# Mutating a nanobody against a Kaistella HIT family protein

The target is a histidine triad (HIT) family protein from Kaistella, possibly one domain of it, and the binder is a 121-residue nanobody. All structures and binding effects here are computed predictions, not experimental measurements.

Target sequence: MASIFTKIVKGEISAYVIAEDAENLAFLDAMPLVEGHTLVIPKEETDFIFDLESEAYKNLWAFAQKVAKKLEVAYPAKRIAVAVVGLEVPHAHIHLIPISKMEDMNFKNARLEFSEEEYKRIQQRIVNSEALNL

Starting nanobody: QVQLVESGGGLVQAGGSLRLSCAASGYTSSLSIMGWFRQAPGKEREGVAAMLLVREKALYADSVKGRFTISRDKGKNTVYLQMDSLKPEDTATYYCAAIDPKDPGLKFDHWGQGTQVTVSS

The two are predicted to dock like this:
């Protein structure tokens, strides 16, 4: 059966998408540790991120870097933390998490809850981060 | 509430230098980005330089790369624009601007009054 992330890619389940290219998608985590907690996925359904074909693996991480740069503009965090875990959803995904202290990146922390209006605001903030034309 | 005050503008001969300052006050949270824009008579306002304040990462328009440098004082919401090798086409009103991360859009919504820079031949 298709993973929940494949259903998002197909448009069968809605998500707050912040970036997309031909092979990859980035959207807001539904169970965020902090505001701006983002997932980056390959559109191709592969369970384990290290089983991706070499070019797809490289392209996924290059896309993740672009998304991290958007998050860096959108949030005054000290770092954009990166994690790959993959135990809950059998579809490769990279966590990008704006952090300023180590405790911000603790997956045991209580998760934030945002209303639909708040998710749209967060989405728009991150999407608009590339609108800086210098 | 947020106030941005520019200083350091003036008249300078081509090839010369000026240093602009922008001090921010009247805000309740840390600003995320401060930057410099300019507008010449009859032209649209254009971005010149910006800084991500926490990372202290500088961004520049192509037309000023290598000639202008944006910097900040550590621990202050003051940014500077060092303008070297000035050209007559750099003549403009220079505005300081800032993005507050609490604003709903990620846009420069806070602007100073501007300071005039005039570069003569």
């Amino acid at each position: 059966m298709a993973s929940i992330f494949t259903k998002i890619v197909k448009g069968e389940i809605s998500a707050y998408v912040i970036a997309e290219d031909a092979e990859n998608l980035a959207f807001l985590d539904a169970m965020p540790l902090v505001e701006g907690h983002t997932l980056v996925i390959p559109k191709e359904e592969t369970d384990f991120i290290f089983d991706l074909e070499s070019e797809a693996y490289k392209n996924l991480w290059a896309f993740a870097q672009k998304v991290a740069k958007k998050l860096e503009v959108a949030y005054p965090a000290k770092r954009i933390a990166v994690a790959v875990v993959g135990l809950e959803v059998p579809h490769a995904h990279i966590h990008l998490i704006p952090i300023s202290k180590m405790e911000d990146m603790n997956f045991k922390n209580a998760r934030l809850e945002f209303s639909e209006e708040e998710y749209k605001r967060i989405q728009q903030r991150i999407v608009n981060s590339e609108a800086l034309n210098l | 509430q947020v106030q941005l005050v520019e200083s350091g503008g003036g008249l300078v001969q081509a090839g010369g230098s000026l240093r602009l300052s922008c001090a921010a006050s009247g805000y309740t949270s840390s600003l995320s980005i401060m930057g410099w824009f300019r507008q010449a008579p009859g032209k649209e306002r254009e971005g010149v330089a910006a800084m991500l304040l926490v990372r202290e990462k500088a961004l520049y328009a192509d037309s000023v790369k290598g000639r202008f440098t944006i910097s900040r004082d550590k621990g202050k919401n003051t940014v500077y624009l060092q303008m070297d090798s000035l050209k007559p086409e750099d003549t403009a009103t220079y505005y300081c601007a800032a993005i507050d991360p609490k604003d709903p859009g990620l846009k420069f919504d806070h602007w100073g009054q501007g300071t005039q820079v005039t570069v003569s031949s």

Numbering runs sequentially along each chain, with no antibody scheme. In the starting design, Ile33 of CDR1 rests on the target's Val73. In CDR2, Leu52 and Arg55 lie against the target's helical Glu72, with Arg55 forming a salt bridge, while Val54 covers Pro76 and Lys78. In CDR3, Pro101 touches the target's Pro76 and hydrogen-bonds through its backbone to Arg125. Leu106 sits among the target's Val73, Ala74, Arg125 and Ser129, and Phe108 meets Leu132.

Each design is compared with the parent sequence, meaning the best one so far.

## V54F, D103N and F108W

Are V54F, D103N and F108W tolerated together? No, predicted affinity falls. In the parent, Val54 and Phe108 pack against the target and Asp103 grazes its Arg125, but the variant cannot be placed reliably. The larger side chains may crowd the interface, though no single mutation can be blamed.

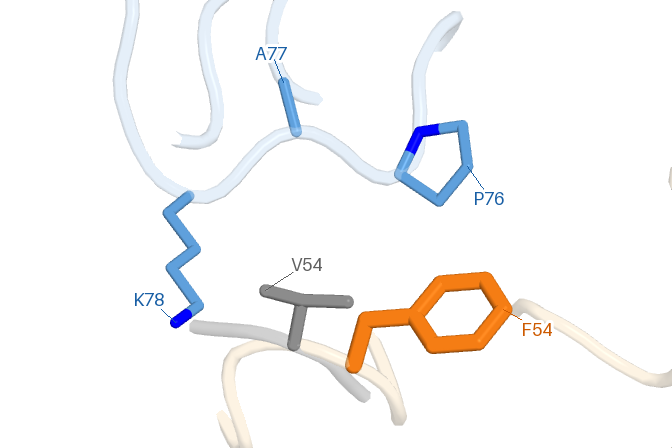
V54F beside the target's Pro76, Ala77 and Lys78, with the old side chain gray, the new one orange and target residues blue. Dashes in these pictures mark polar contacts in a single prediction; the text counts only contacts that most of the models share.

## V54I, K57R and L106F

Is the design with V54I, K57R and L106F a stronger binder than the parent? No, it is predicted to be weaker. It enlarges two packed hydrophobic residues and replaces a lysine that brushes the target's Glu72. Its position on the target is uncertain, so contacts cannot explain the decline.

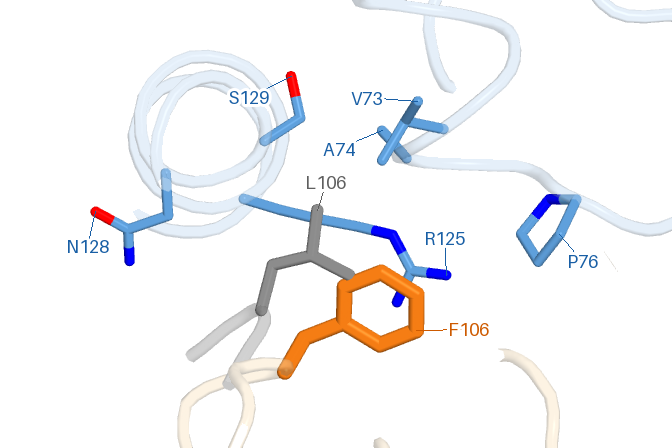
L106F with the target's Val73, Ala74, Pro76, Arg125, Asn128 and Ser129.

## L52E, V54I and R55S

Would L52E, V54I and R55S be worth keeping as a set? No, modelled binding declines, and no dependable pose emerges. The set removes Arg55's salt bridge and puts a negative charge where Leu52 touched the target's Glu72. Repulsion is plausible, but the mutations' effects cannot be separated.

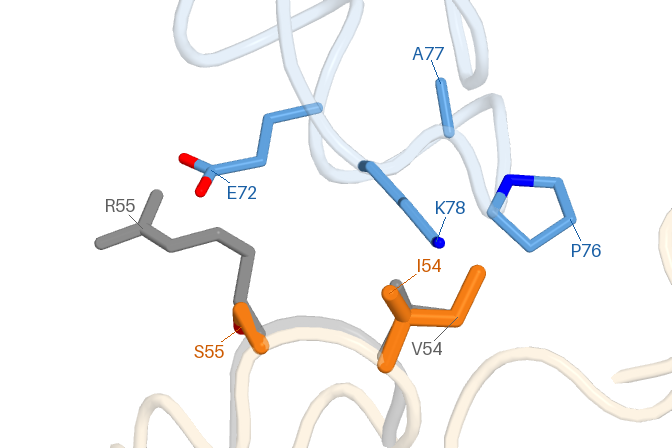
V54I and R55S, laid onto the earlier design's pose, with the target's Glu72, Pro76, Ala77 and Lys78.

## L52R

Would the nanobody bind better or worse after L52R? Worse, by prediction. Arginine might seem a natural partner for the target's Glu72, yet the model finds no convincing placement. With either charge at position 52 appearing only in poorer designs, leucine's nonpolar packing may be what suits this spot.

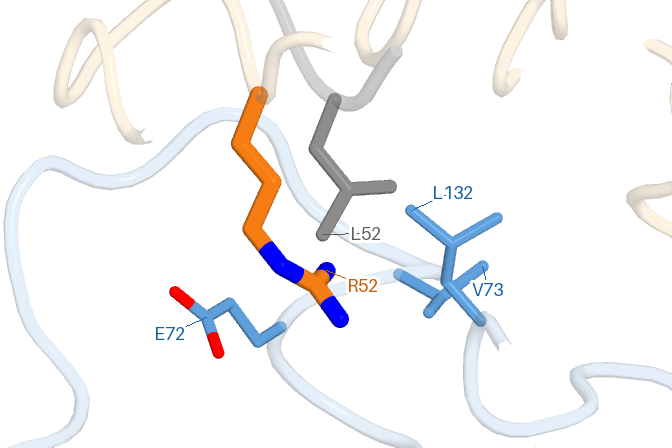
L52R with the target's Glu72, Val73 and Leu132.

## I33L

Does I33L outperform the parent sequence? No, it is expected to bind less well. Ile33 leans on the target's Val73, whereas the leucine design has no trustworthy pose. The two side chains differ only in branching, which suggests that shape matters here.

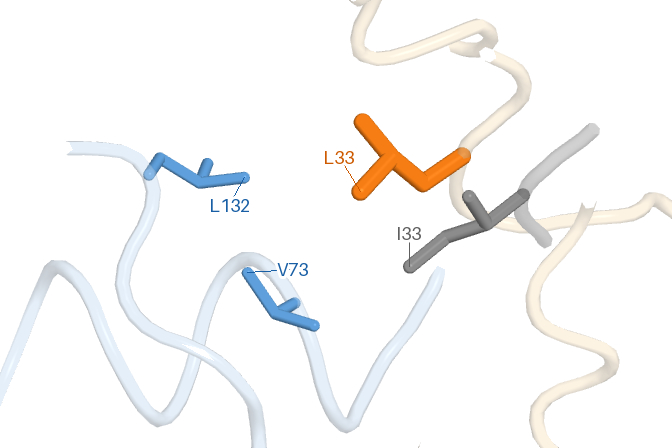
I33L with the target's Val73 and Leu132.

## P101Y

Is P101Y tolerated without loss of affinity? Yes, and predicted affinity even improves. Like proline, Tyr101 packs on the target's Pro76 and makes a backbone hydrogen bond to Arg125. Unchanged partners leave the gain unexplained, although aromatic rings often stack well on proline. P101Y joins the parent sequence.

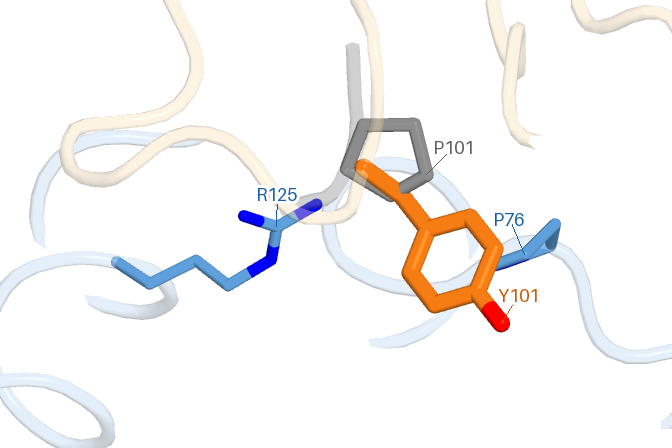
P101Y with the target's Pro76 and Arg125.

## L59M

Is L59M a stronger binder than the new parent? No, the two are computed to be about equivalent. Leu59 in CDR2 skims the target's Leu132 and Leu134, and methionine skims only Leu134, while the binder's Arg55 picks up Lys78. This peripheral position seems to accept either hydrophobic residue, and leucine stays.

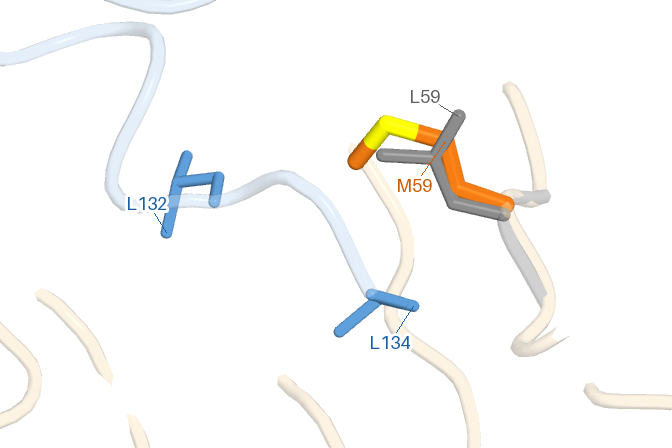
L59M with the target's Leu132 and Leu134.

## L106Y

Would L106Y be worth keeping? Yes, predicted binding improves. In the current parent, Leu106 contacts the target's Ala74 and Ser129. Tyrosine packs against Val73, Ala74, Arg125 and Leu134, and hydrogen-bonds to the backbone of Val73 and Ala74. Its ring and hydroxyl probably suit the end of this helix, where backbone carbonyls can be free. The binder's Ala61 loses touch with Leu134, but L106Y is carried forward.

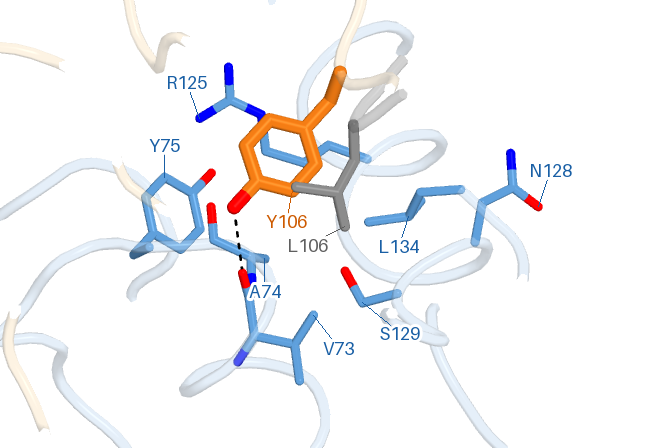
L106Y with the target's Val73, Ala74, Tyr75, Arg125, Asn128, Ser129 and Leu134.

## G105D

Would binding be better or worse after G105D? Neither, it is expected to be similar. Glycine and aspartate alike make no lasting target contact from this CDR3 position, so the added charge apparently has nothing to act on. Glycine remains.

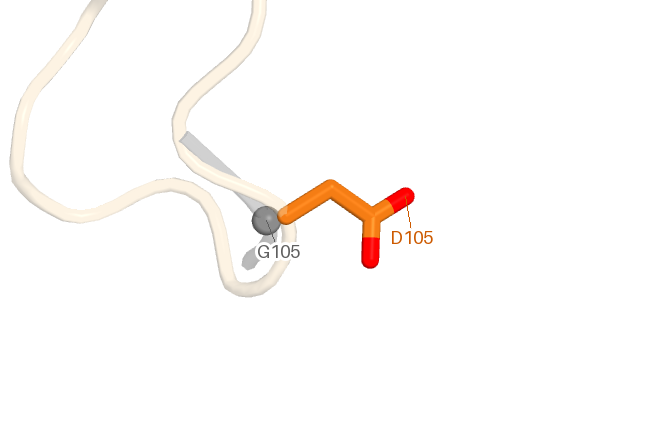
G105D, with no target residue close enough to be drawn.

## Y106Q

Does Y106Q outperform the parent? No, its predicted binding is far worse. Glutamine keeps only the packing on the target's Arg125, giving up Val73, Ala74, Leu134 and the backbone hydrogen bonds. A new contact from the binder's Arg55 to Lys78 does not compensate. Polarity alone seems insufficient without tyrosine's ring and reach.

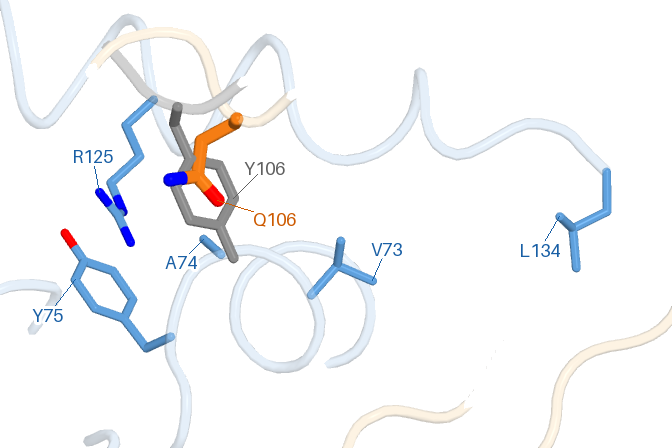
Y106Q with the target's Val73, Ala74, Tyr75, Arg125 and Leu134.

## V54A

Is V54A tolerated? No, modelled affinity drops sharply. Valine spans the target's Pro76 and Lys78, while alanine reaches only Pro76. The missing methyl groups probably supplied useful packing against the lysine.

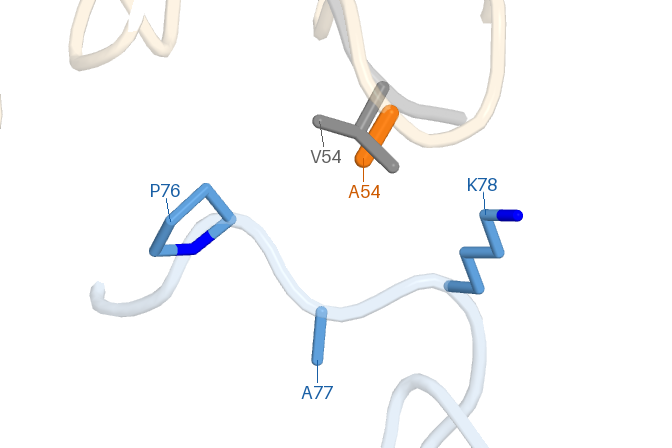
V54A with the target's Pro76, Ala77 and Lys78.

## K57N

Is K57N a stronger binder than the parent? No, it is predicted to be much weaker. In this parent, Lys57 lies against the target's Glu72 and forms a salt bridge with it. Asparagine, shorter and neutral, hardly reaches the glutamate, so the lost charge pair is the likely cause.

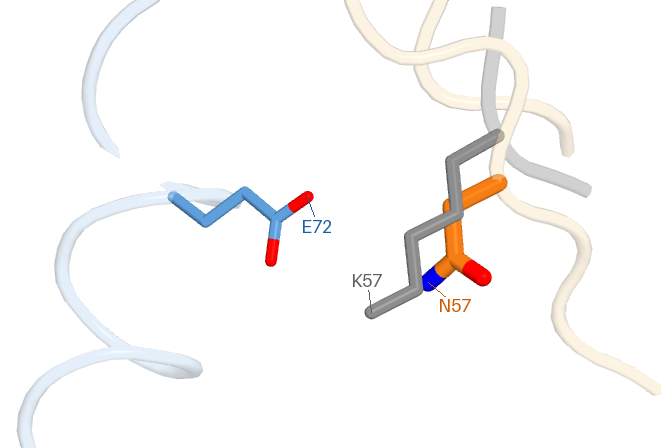
K57N with the target's Glu72.

## R55N

Would R55N be worth adopting? No, computed binding declines steeply. Arg55 packs and pairs with the target's Glu72, but also sits near the like-charged Arg79. Asparagine removes both the attraction and the possible repulsion. With the variant's pose unresolved, the reason for the decline stays open.

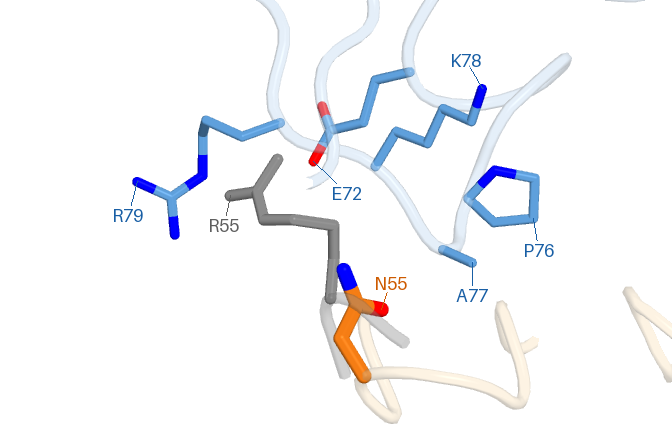
R55N with the target's Glu72, Pro76, Ala77, Lys78 and Arg79.

## V54S

Would the nanobody bind better or worse after V54S? Far worse, the prediction says, and it no longer settles clearly on the target. Small, polar serine is probably a poor substitute for valine's nonpolar cover over the target's Pro76 and Lys78, consistent with the alanine result.

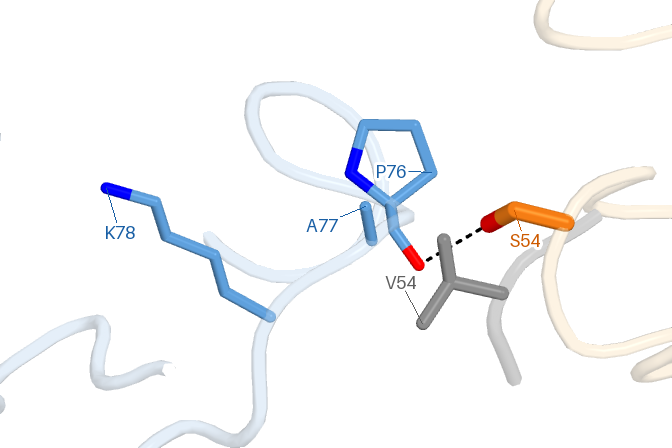
V54S with the target's Pro76, Ala77 and Lys78.

## R55S, D103S and K107R

Does the design with R55S, D103S and K107R outperform the parent? Yes, it is predicted to bind better, and all three mutations are kept. Ser55 gives up the salt bridge to the target's Glu72, avoids the charge conflict with Arg79 and packs on Lys78. Position 103 still has no stable contact, and position 107 still only grazes Leu134. Elsewhere, the binder's Val54 gains the target's Ala77, while its Ser32 leaves Pro76.

Relief of repulsion may help, but it cannot be the whole story, since R55N also removes the charge and fares badly. R55S also appeared in an earlier, poorer combination, so the credit belongs to this set as a whole.

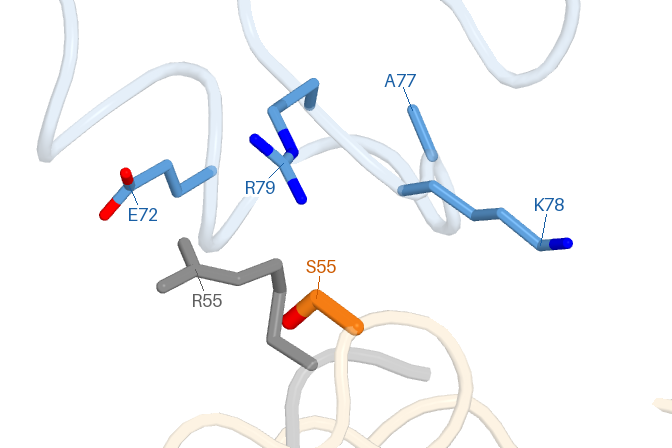
R55S with the target's Glu72, Ala77, Lys78 and Arg79.

## L59N, Y101F and S103Y

Are L59N, Y101F and S103Y tolerated together? No, predicted affinity falls greatly. In the parent, Leu59 lightly touches the target's Val73 and Ala131, Tyr101 packs on Tyr75, Pro76 and Arg125, and Ser103 makes no steady contact. The mutations add polarity, remove a hydroxyl and add bulk, respectively. Without a credible pose, which change matters is unknown.

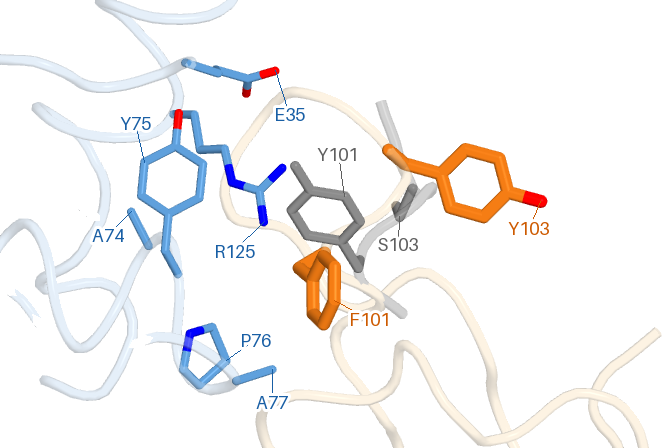
Y101F and S103Y with the target's Glu35, Ala74, Tyr75, Pro76, Ala77 and Arg125.

## The final design

The best design carries R55S, P101Y, D103S, L106Y and K107R. Its predicted binding is far better than the starting design's, with moderate confidence in the modelled interface.

Final nanobody: QVQLVESGGGLVQAGGSLRLSCAASGYTSSLSIMGWFRQAPGKEREGVAAMLLVSEKALYADSVKGRFTISRDKGKNTVYLQMDSLKPEDTATYYCAAIDYKSPGYRFDHWGQGTQVTVSS

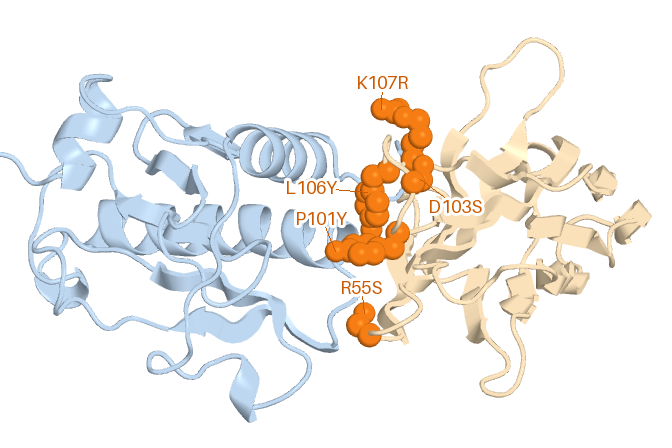
The whole final complex, with the target pale blue, the binder pale orange and side chains that differ from the start as orange spheres.

## What this target wants from a binder

The predictions favor two CDR3 tyrosines. Tyr101 lies against the target's Tyr75, Pro76 and Arg125, and Tyr106 combines broad packing with hydrogen bonds to the backbone of Val73 and Ala74. The binder's Ile99 and Phe108 add hydrophobic contact with the target's terminal Leu134, to which Phe108 also makes a backbone hydrogen bond.

In CDR2, they favor nonpolar Leu52 and positively charged Lys57 at the target's Glu72, and valine at position 54 across Pro76, Ala77 and Lys78. Serine works at position 55 in the company of Ser103 and Arg107.

The models argue against shrinking Val54, putting arginine at 52, asparagine at 55 or 57, glutamine at 106, or leucine at 33. Larger residues at 54 appear only in poorer combinations, so that warning is less certain. Methionine at 59 and aspartate at 105 make little predicted difference.